A lone tryptophan stands out in this site on dihydrodipicolinate reductase from Pseudooceanicola marinus, set between a greasy stretch of strands and a loop rich in positive charge. The binder is a nanobody, and every structure and binding outcome here comes from prediction, with nothing tested at the bench.

Target: MSLSHHTVPHGLCALACLAFLSPPAEASDTHTISNRNDFVALVAGAQLSALGVTMRIDGDGRIRGEMLGTGLSGRWHWRDDLFCRQLSWGDRRSKEECQTVTLISQTLRFTSDAGEGQSKDFWLRR

Starting nanobody: QVQLQESGGGLVQAGGSLRLSCAASERTDSYDALGWFRQGPGKEREFAAAISTDDGSTYYADSVKGRFTISRDNDKNTVYLQMNSLKPDDTAVYYCAAIRLGDSDAGFSLFLNFYWGQGTQVTVSS

In silico complex, binder last:
């Protein structure tokens, strides 16, 4: 019977679990936005920008902006934990999409299909 | 995947003109748009101009509207940017891009997929 080489790091690693205790105190900048009021407080008066896309999300349910130099508009509402919106761009219209919203430092991440789909990141600029 | 090569950059005096070219390694009809973006010293990359591969509609950032003209020659797989009335603020690396809208059952999404060239420097002296 042939055996694999066992390069065994030592069980002293088990001692490393001692205790640590030591988890760094590093603060996380990641925060899921779970209600409408927190979302509005975050986006009101801000410009959301990504390459080729800028928009503003107003507390009254409007979305205004541009994509590739052409007007972008839409409507949104908050449902449960989700940002739900419908967009128009030129002559195209999207269907309503409901997205989770996560703040990562100065970046707002929208994730489609209630958090199961693709993500799009926007810088918040005031 | 398409490969893009820009040419035509250089040094030009304010008020002058320059024509950029972008040669594609293959036909670009499978993309939704072709465009020019630019990145000035210490600035983020920004949209300048785009042309739809569907109907040839053209779009421009406000900062270049009326001075720049995007066009393409399908027979040569080439996209052009004619830049007139150049200003020192137009100094940038100019990037050609093929652009595909992200997948969406709704017909479009804010997720833009960019396929970049290497860039060409344009310097406008005062």
């Amino acid at each position: 019977m042939s055996l694999s080489h066992h390069t065994v790091p030592h069980g002293l690693c088990a001692l490393a679990c001692l205790a640590f205790l030591s988890p760094p105190a590093e603060a996380s900048d990641t925060h899921t936005i779970s209600n409408r009021n927190d979302f509005v407080a975050l986006v009101a008066g801000a410009q959301l920008s990504a390459l080729g896309v800028t928009m503003r999300i107003d507390g009254d349910g409007r979305i205004r902006g541009e994509m590739l130099g052409t007007g972008l508009s839409g409507r949104w509402h908050w449902r449960d934990d989700l940002f739900c919106r419908q967009l128009s761009w030129g002559d195209r219209r999207s269907k309503e999409e409901c997205q989770t919203v996560t703040l990562i430092s100065q970046t707002l991440r929208f994730t489609s299909d209630a958090g199961e789909g693709q993500s799009k990141d926007f810088w918040l600029r005031r | 995947q398409v490969q893009l090569q820009e040419s035509g950059g250089g040094l030009v005096q304010a008020g002058g003109s320059l024509r950029l070219s972008c040669a594609a390694s293959e036909r670009t009809d499978s993309y939704d748009a072709l465009g020019w973006f630019r990145q000035g010293p210490g600035k983020e990359r920004e949209f300048a101009a785009a042309i739809s591969t569907d109907d040839g509609s053209t779009y421009y950032a406000d900062s270049v509207k009326g001075r720049f003209t995007i066009s393409r020659d399908n027979d040569k797989n080439t996209v052009y940017l004619q830049m007139n009335s150049l200003k020192p603020d137009d100094t940038a690396v100019y990037y050609c891009a093929a652009i595909r809208l992200g997948d969406s059952d709704a017909g479009f999404s804010l997720f833009l997929n960019f396929y970049w060239g290497q860039g060409t420097q344009v310097t406008v002296s005062s």

Numbering runs sequentially along each chain, with no antibody scheme. At the start, the nanobody's CDR3 lays F108 against that tryptophan, target W89, and sets L110 and L112 on the hydrophobic strands. Its framework helps cover target L51 and L68.

The first variant carries Y59I/G107W/F108V/L112W. Beforehand, Y59 touches target T70, G107 has no steady partner, F108 lies along target M67, L87 to W89 and R92 to S94, and L112 covers target G52, V53, M67 and L68. The result is a poorer predicted binder than the start. The pose shifts, with W107 taking over part of the old phenylalanine site and V108 left against target Q118. Losing the ring probably hurts, though four substitutions share the blame.

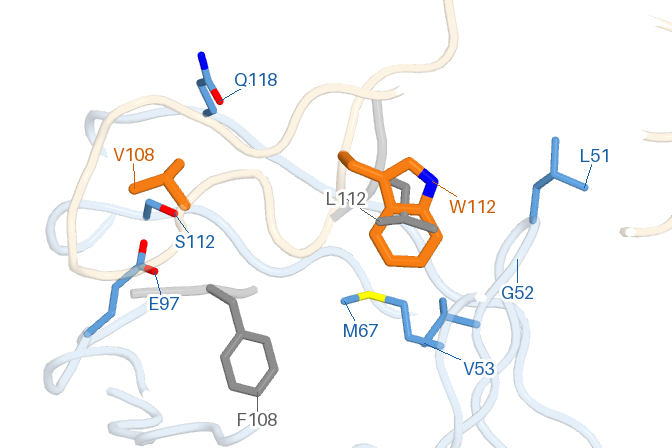
F108V and L112W near target V53, M67 and Q118, with the old binder laid onto the new pose, old side chains in gray, new ones in orange and target residues in blue. Dashes in these pictures mark polar contacts in a single prediction; a bond that most other predictions lack is treated as absent in the text.

L112H alone replaces the leucine that spans target G52, V53, M67 and L68. It gives a poorer predicted binder. Histidine keeps only M67, which suggests that a flat, polar ring fits this greasy patch less well than leucine does.

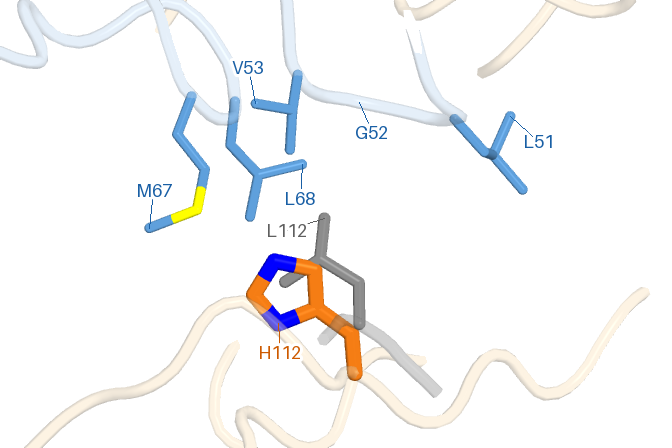
L112H beside target G52, V53, M67 and L68.

In Y59R/L110G/F111L/L112W, the most connected residue replaced is L110, which sits among target M55, M67, L72, L87 and F122 and makes a backbone hydrogen bond to target K120. This is a poorer predicted binder, so the start remains the running best. R59 hydrogen-bonds to target T70, but G110 holds nothing steadily, the pose moves, and binder E44 loses its salt bridge to target R125. An emptied hydrophobic pocket is a likely cause.

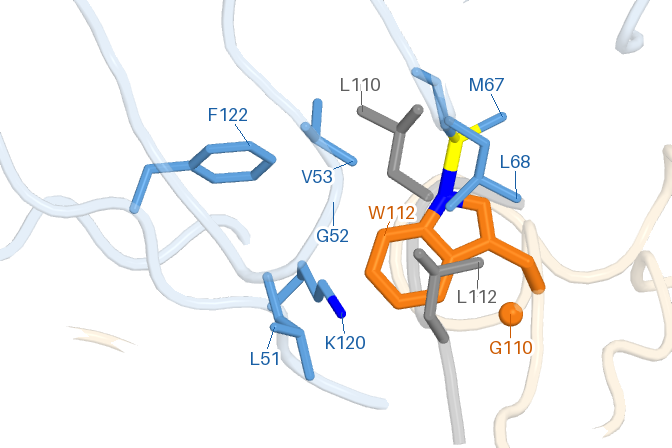
L112W and L110G with target V53, M67, K120 and F122.

A33F enlarges a CDR1 alanine that has no steady contact with the target. The variant is a better predicted binder and becomes the running best. The new ring reaches both L68 and W89 of the target, apparently burying nonpolar surface that a methyl group cannot reach.

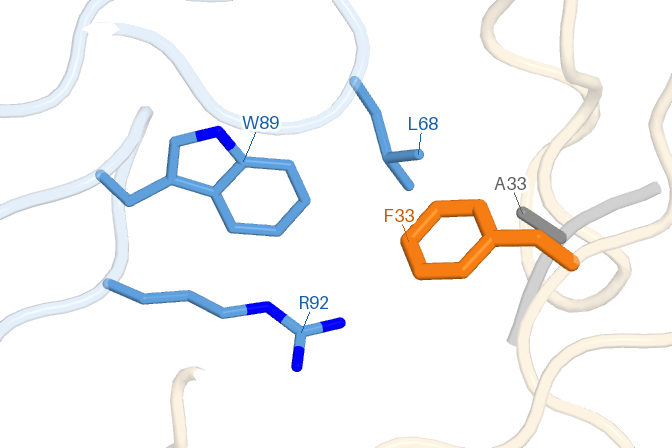
A33F with target L68, W89 and R92.

On that background, L110F/F111P/F114S alters the pocket leucine and two phenylalanines that rest on target K120 and L51, respectively. Predicted binding is about the same, and the substitutions are not kept. F110 spreads onto target V53, M67 and K120, and the P111 backbone bonds to K120. Meanwhile S114 nearly lets go of target L51, and binder L112 leaves target M67 and L68, so gains and losses may cancel.

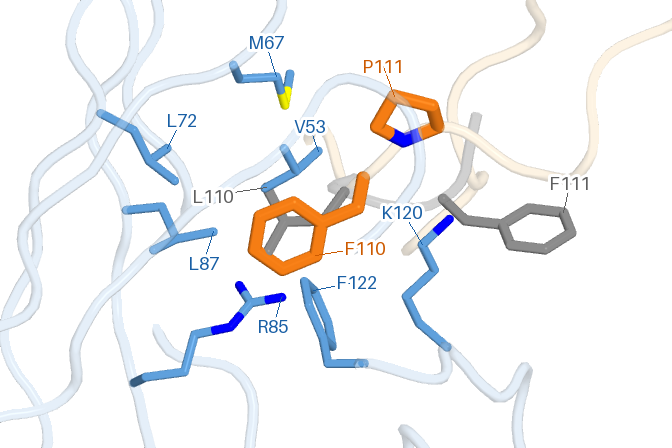
L110F and P111's substitution, F111P, among target M67, L72, L87, K120 and F122.

Next comes Y59F/L101I/L110I/F114Q. In the running best, Y59 leans on target T70, L101 grazes target R92, L110 fills its pocket and F114 covers target L51. Together the changes make a poorer predicted binder. I101 finds target W89 and I110 stays in the pocket, but F59 and Q114 keep only glancing contacts, which may outweigh the gain.

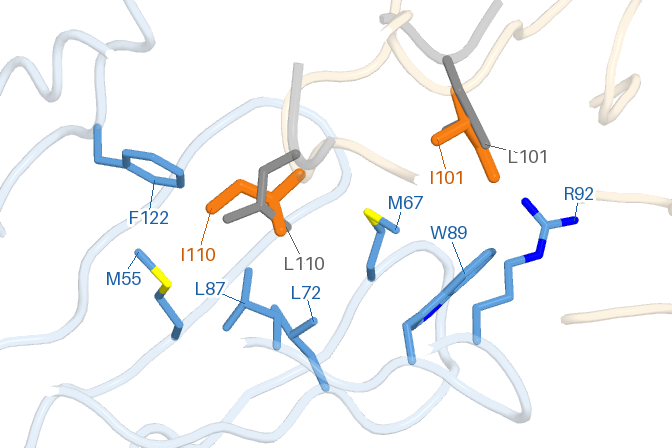
L110I and L101I with target M67, L87, W89 and F122.

L101V/F111N/F114Y changes the leucine near target R92 and the rings on target K120 and L51. This one is a better predicted binder, and all three substitutions carry forward. V101 meets target W89, N111 stays against K120, and Y114 still covers L51 while hydrogen-bonding to its backbone. Adding a polar anchor without giving up the ring is an attractive explanation, but it is not tested alone.

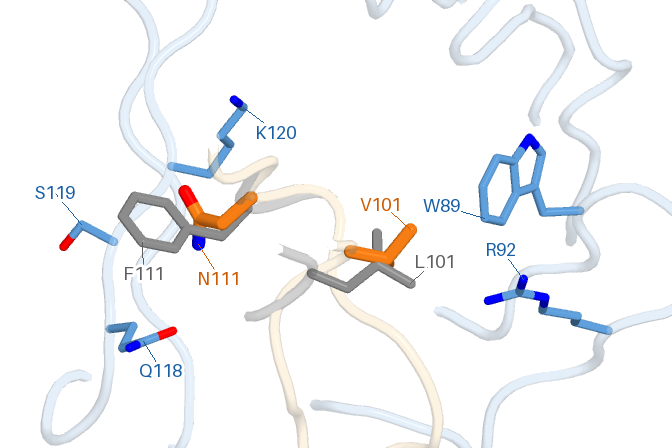
F111N and L101V near target W89, R92, Q118 and K120.

D105G removes an aspartate that only brushes target K95. Predicted binding is essentially unchanged, and the running best stands. The glycine has no steady partner, so the acid seems to contribute little.

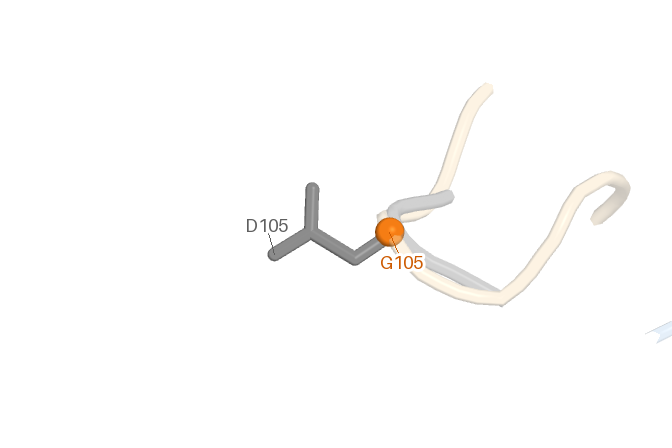
D105G, with no target residue close enough to be drawn.

A50V/A106G/F108I/N111S acts mainly on CDR3. Here A106 contacts target K95 and E97 and pairs backbone to backbone with K95, F108 lies along target W89 and its loop, and N111 touches target K120. The outcome is a poorer predicted binder. V50 gains a hold on target L68, but I108 loses target M67, R93 and S94, G106 and S111 hardly engage, and binder L110 drops its bond to K120. CDR3 appears to loosen at several points.

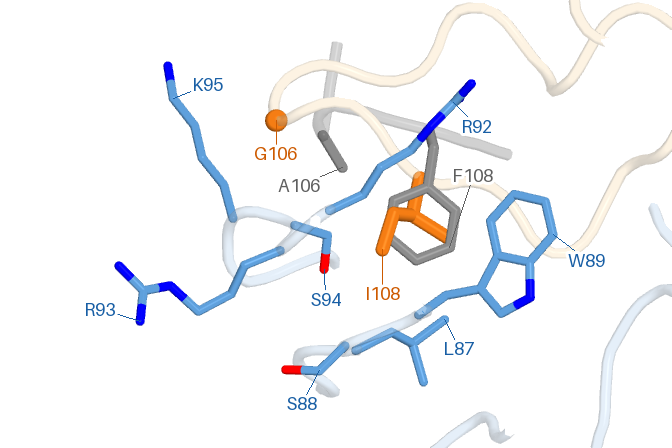
F108I and A106G along target L87 to W89 and R92 to K95.

With F33L/S104F/L112V, the residues replaced are the ring bridging target L68 and W89, a serine skimming target E97, and the leucine on target M67 and L68. The variant is a poorer predicted binder. F104 settles on target R92 to S94 in a shifted pose, and binder D32 gains a salt bridge to R92. However, L33 misses W89 and V112 misses L68, so the new loop contacts presumably fail to repay thinner central packing.

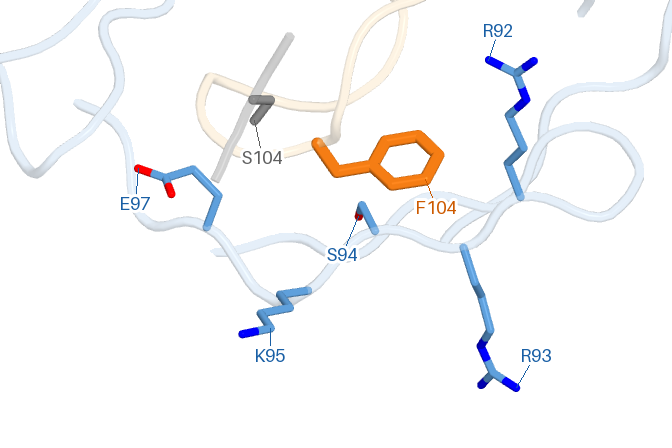
S104F beside target R92 to K95 and E97.

D32S/F33Y/F108Y/Y114F trims an aspartate near target R92, adds hydroxyls to both rings on target W89, and removes the one beside target L51. These modest changes yield a poorer predicted binder. Y33 keeps its partners, but Y108 retains only target S94, and F114 lacks the bond to the L51 backbone. The site around binder position 108 may have no room for a hydroxyl.

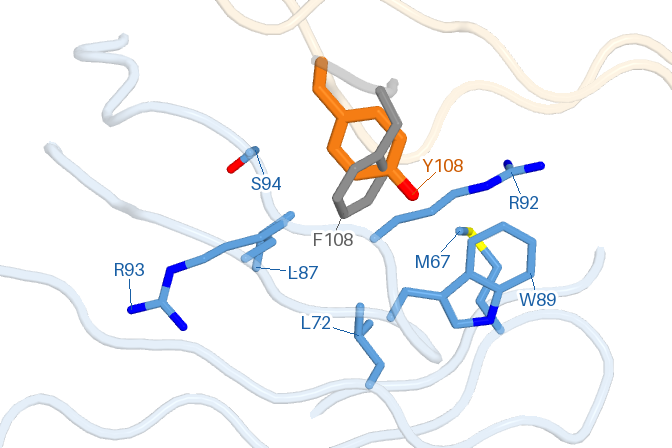
F108Y with target M67, L87, W89 and S94.

D103N/S109I/N111Y/Y114V replaces two residues with only fleeting contacts, plus the asparagine on target K120 and the tyrosine bonded to target L51. It is a poorer predicted binder than the running best. Y111 and V114 touch the same partners, but the bond to L51 disappears, as does the one from binder L110 to K120. Those losses could explain the decline.

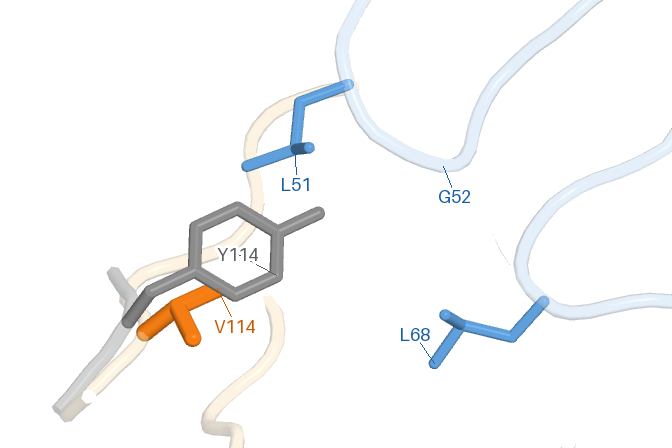
Y114V near target L51, G52 and L68.

Before D32R/Y59F/I99L/S109Y, D32 hovers by target R92, Y59 rests on target G69 and T70, I99 touches target L68, and S109 skirts target M67. A poorer predicted binder results. Y109 makes new contacts with target W89 and R92, including a hydrogen bond to the arginine, but R32 brings a like charge close to it. F59 moves to W89 and L99 disengages, so repulsion and lost packing may both matter.

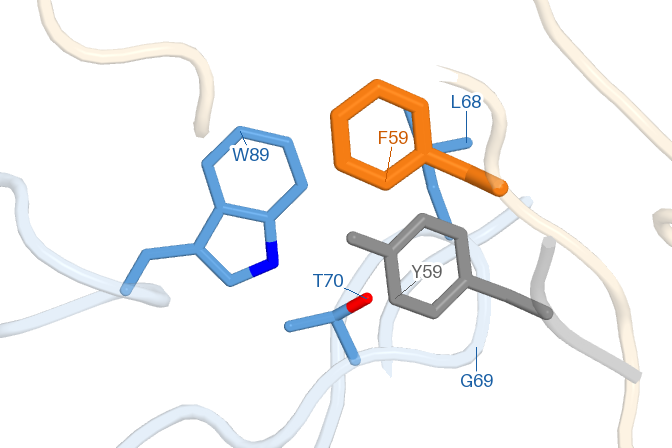
Y59F with target L68, G69, T70 and W89.

S30G changes a CDR1 serine with no steady partner. The variant is neither a better nor a poorer predicted binder and is set aside. Glycine makes no contact either, as expected for a position outside the interface.

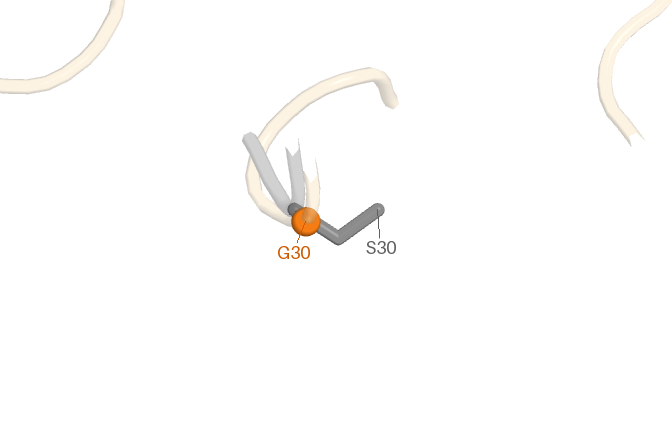
S30G, with no target residue near enough to show.

In D32N/R100K/D105G/A106G, only A106 starts with a firm hold, on target K95 and E97. D32 and D105 touch the target lightly, and R100 has no steady contact. This is a better predicted binder and takes over as the running best. The new residues make little contact themselves, but the backbone of binder G107 now hydrogen-bonds to target R92. A run of glycines may let CDR3 settle differently, although the contacts do not fully explain the gain. D105G was neutral alone and A106G appeared in a poorer variant, so neither can claim the credit.

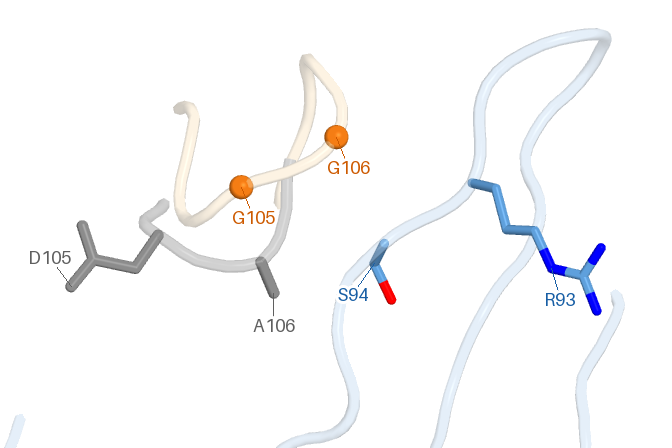
A106G and D105G near target R93 and S94, with the old binder laid onto the new pose.

F33K/Y59T/G107E/F108I replaces the glycine bonded to target R92, both phenylalanines on target W89, and the tyrosine on target G69 and T70. It proves a poorer predicted binder. K33 still reaches target L68 and W89, and T59 bonds to the L68 backbone. But E107 trades the R92 bond for contact with target K95, and I108 loses target S88 and R93. Flat rings probably cover this surface better than their replacements do.

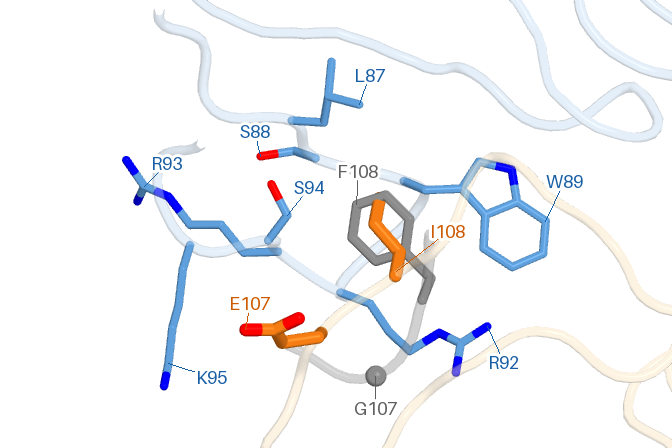
F108I and G107E along target L87 to W89 and R92 to K95.

The best design overall combines D32N/A33F/R100K/L101V/D105G/A106G/F111N/F114Y. It is a far better predicted binder than the start, and its interface is modelled with confidence.

Final nanobody: QVQLQESGGGLVQAGGSLRLSCAASERTDSYNFLGWFRQGPGKEREFAAAISTDDGSTYYADSVKGRFTISRDNDKNTVYLQMNSLKPDDTAVYYCAAIKVGDSGGGFSLNLNYYWGQGTQVTVSS

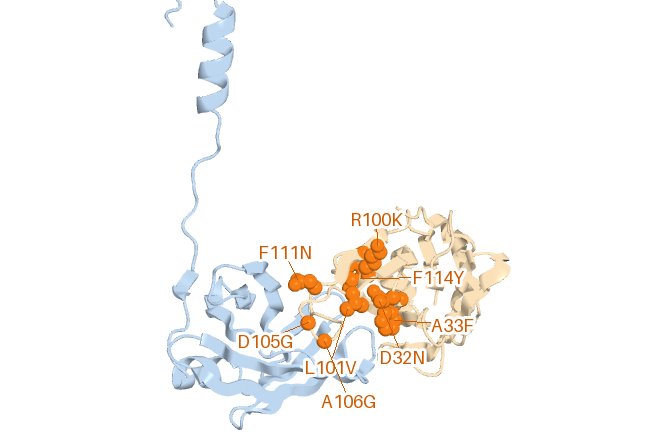
The whole final complex, with the target in pale blue, the binder in pale orange and side chains that differ from the start as orange spheres.

The predictions favor a binder that surrounds target W89 with nonpolar side chains: phenylalanine at 108, another at 33 that also reaches target L68, and valine at 101. They favor a substantial hydrophobic residue at binder position 110 for the pocket by target L72 and L87, and leucine at 112 over target M67 and L68. At the edges, binder Y59 suits target G69 and T70, and binder Y114 offers target L51 both a ring and a hydrogen bond. Flexibility at binder positions 105 to 107 may help alongside the basic loop.

They disfavor histidine at 112. On the weaker evidence of combined substitutions, they also argue against replacing F108, emptying position 110, shrinking the rings at 33 and 114, or placing a positive charge beside target R92.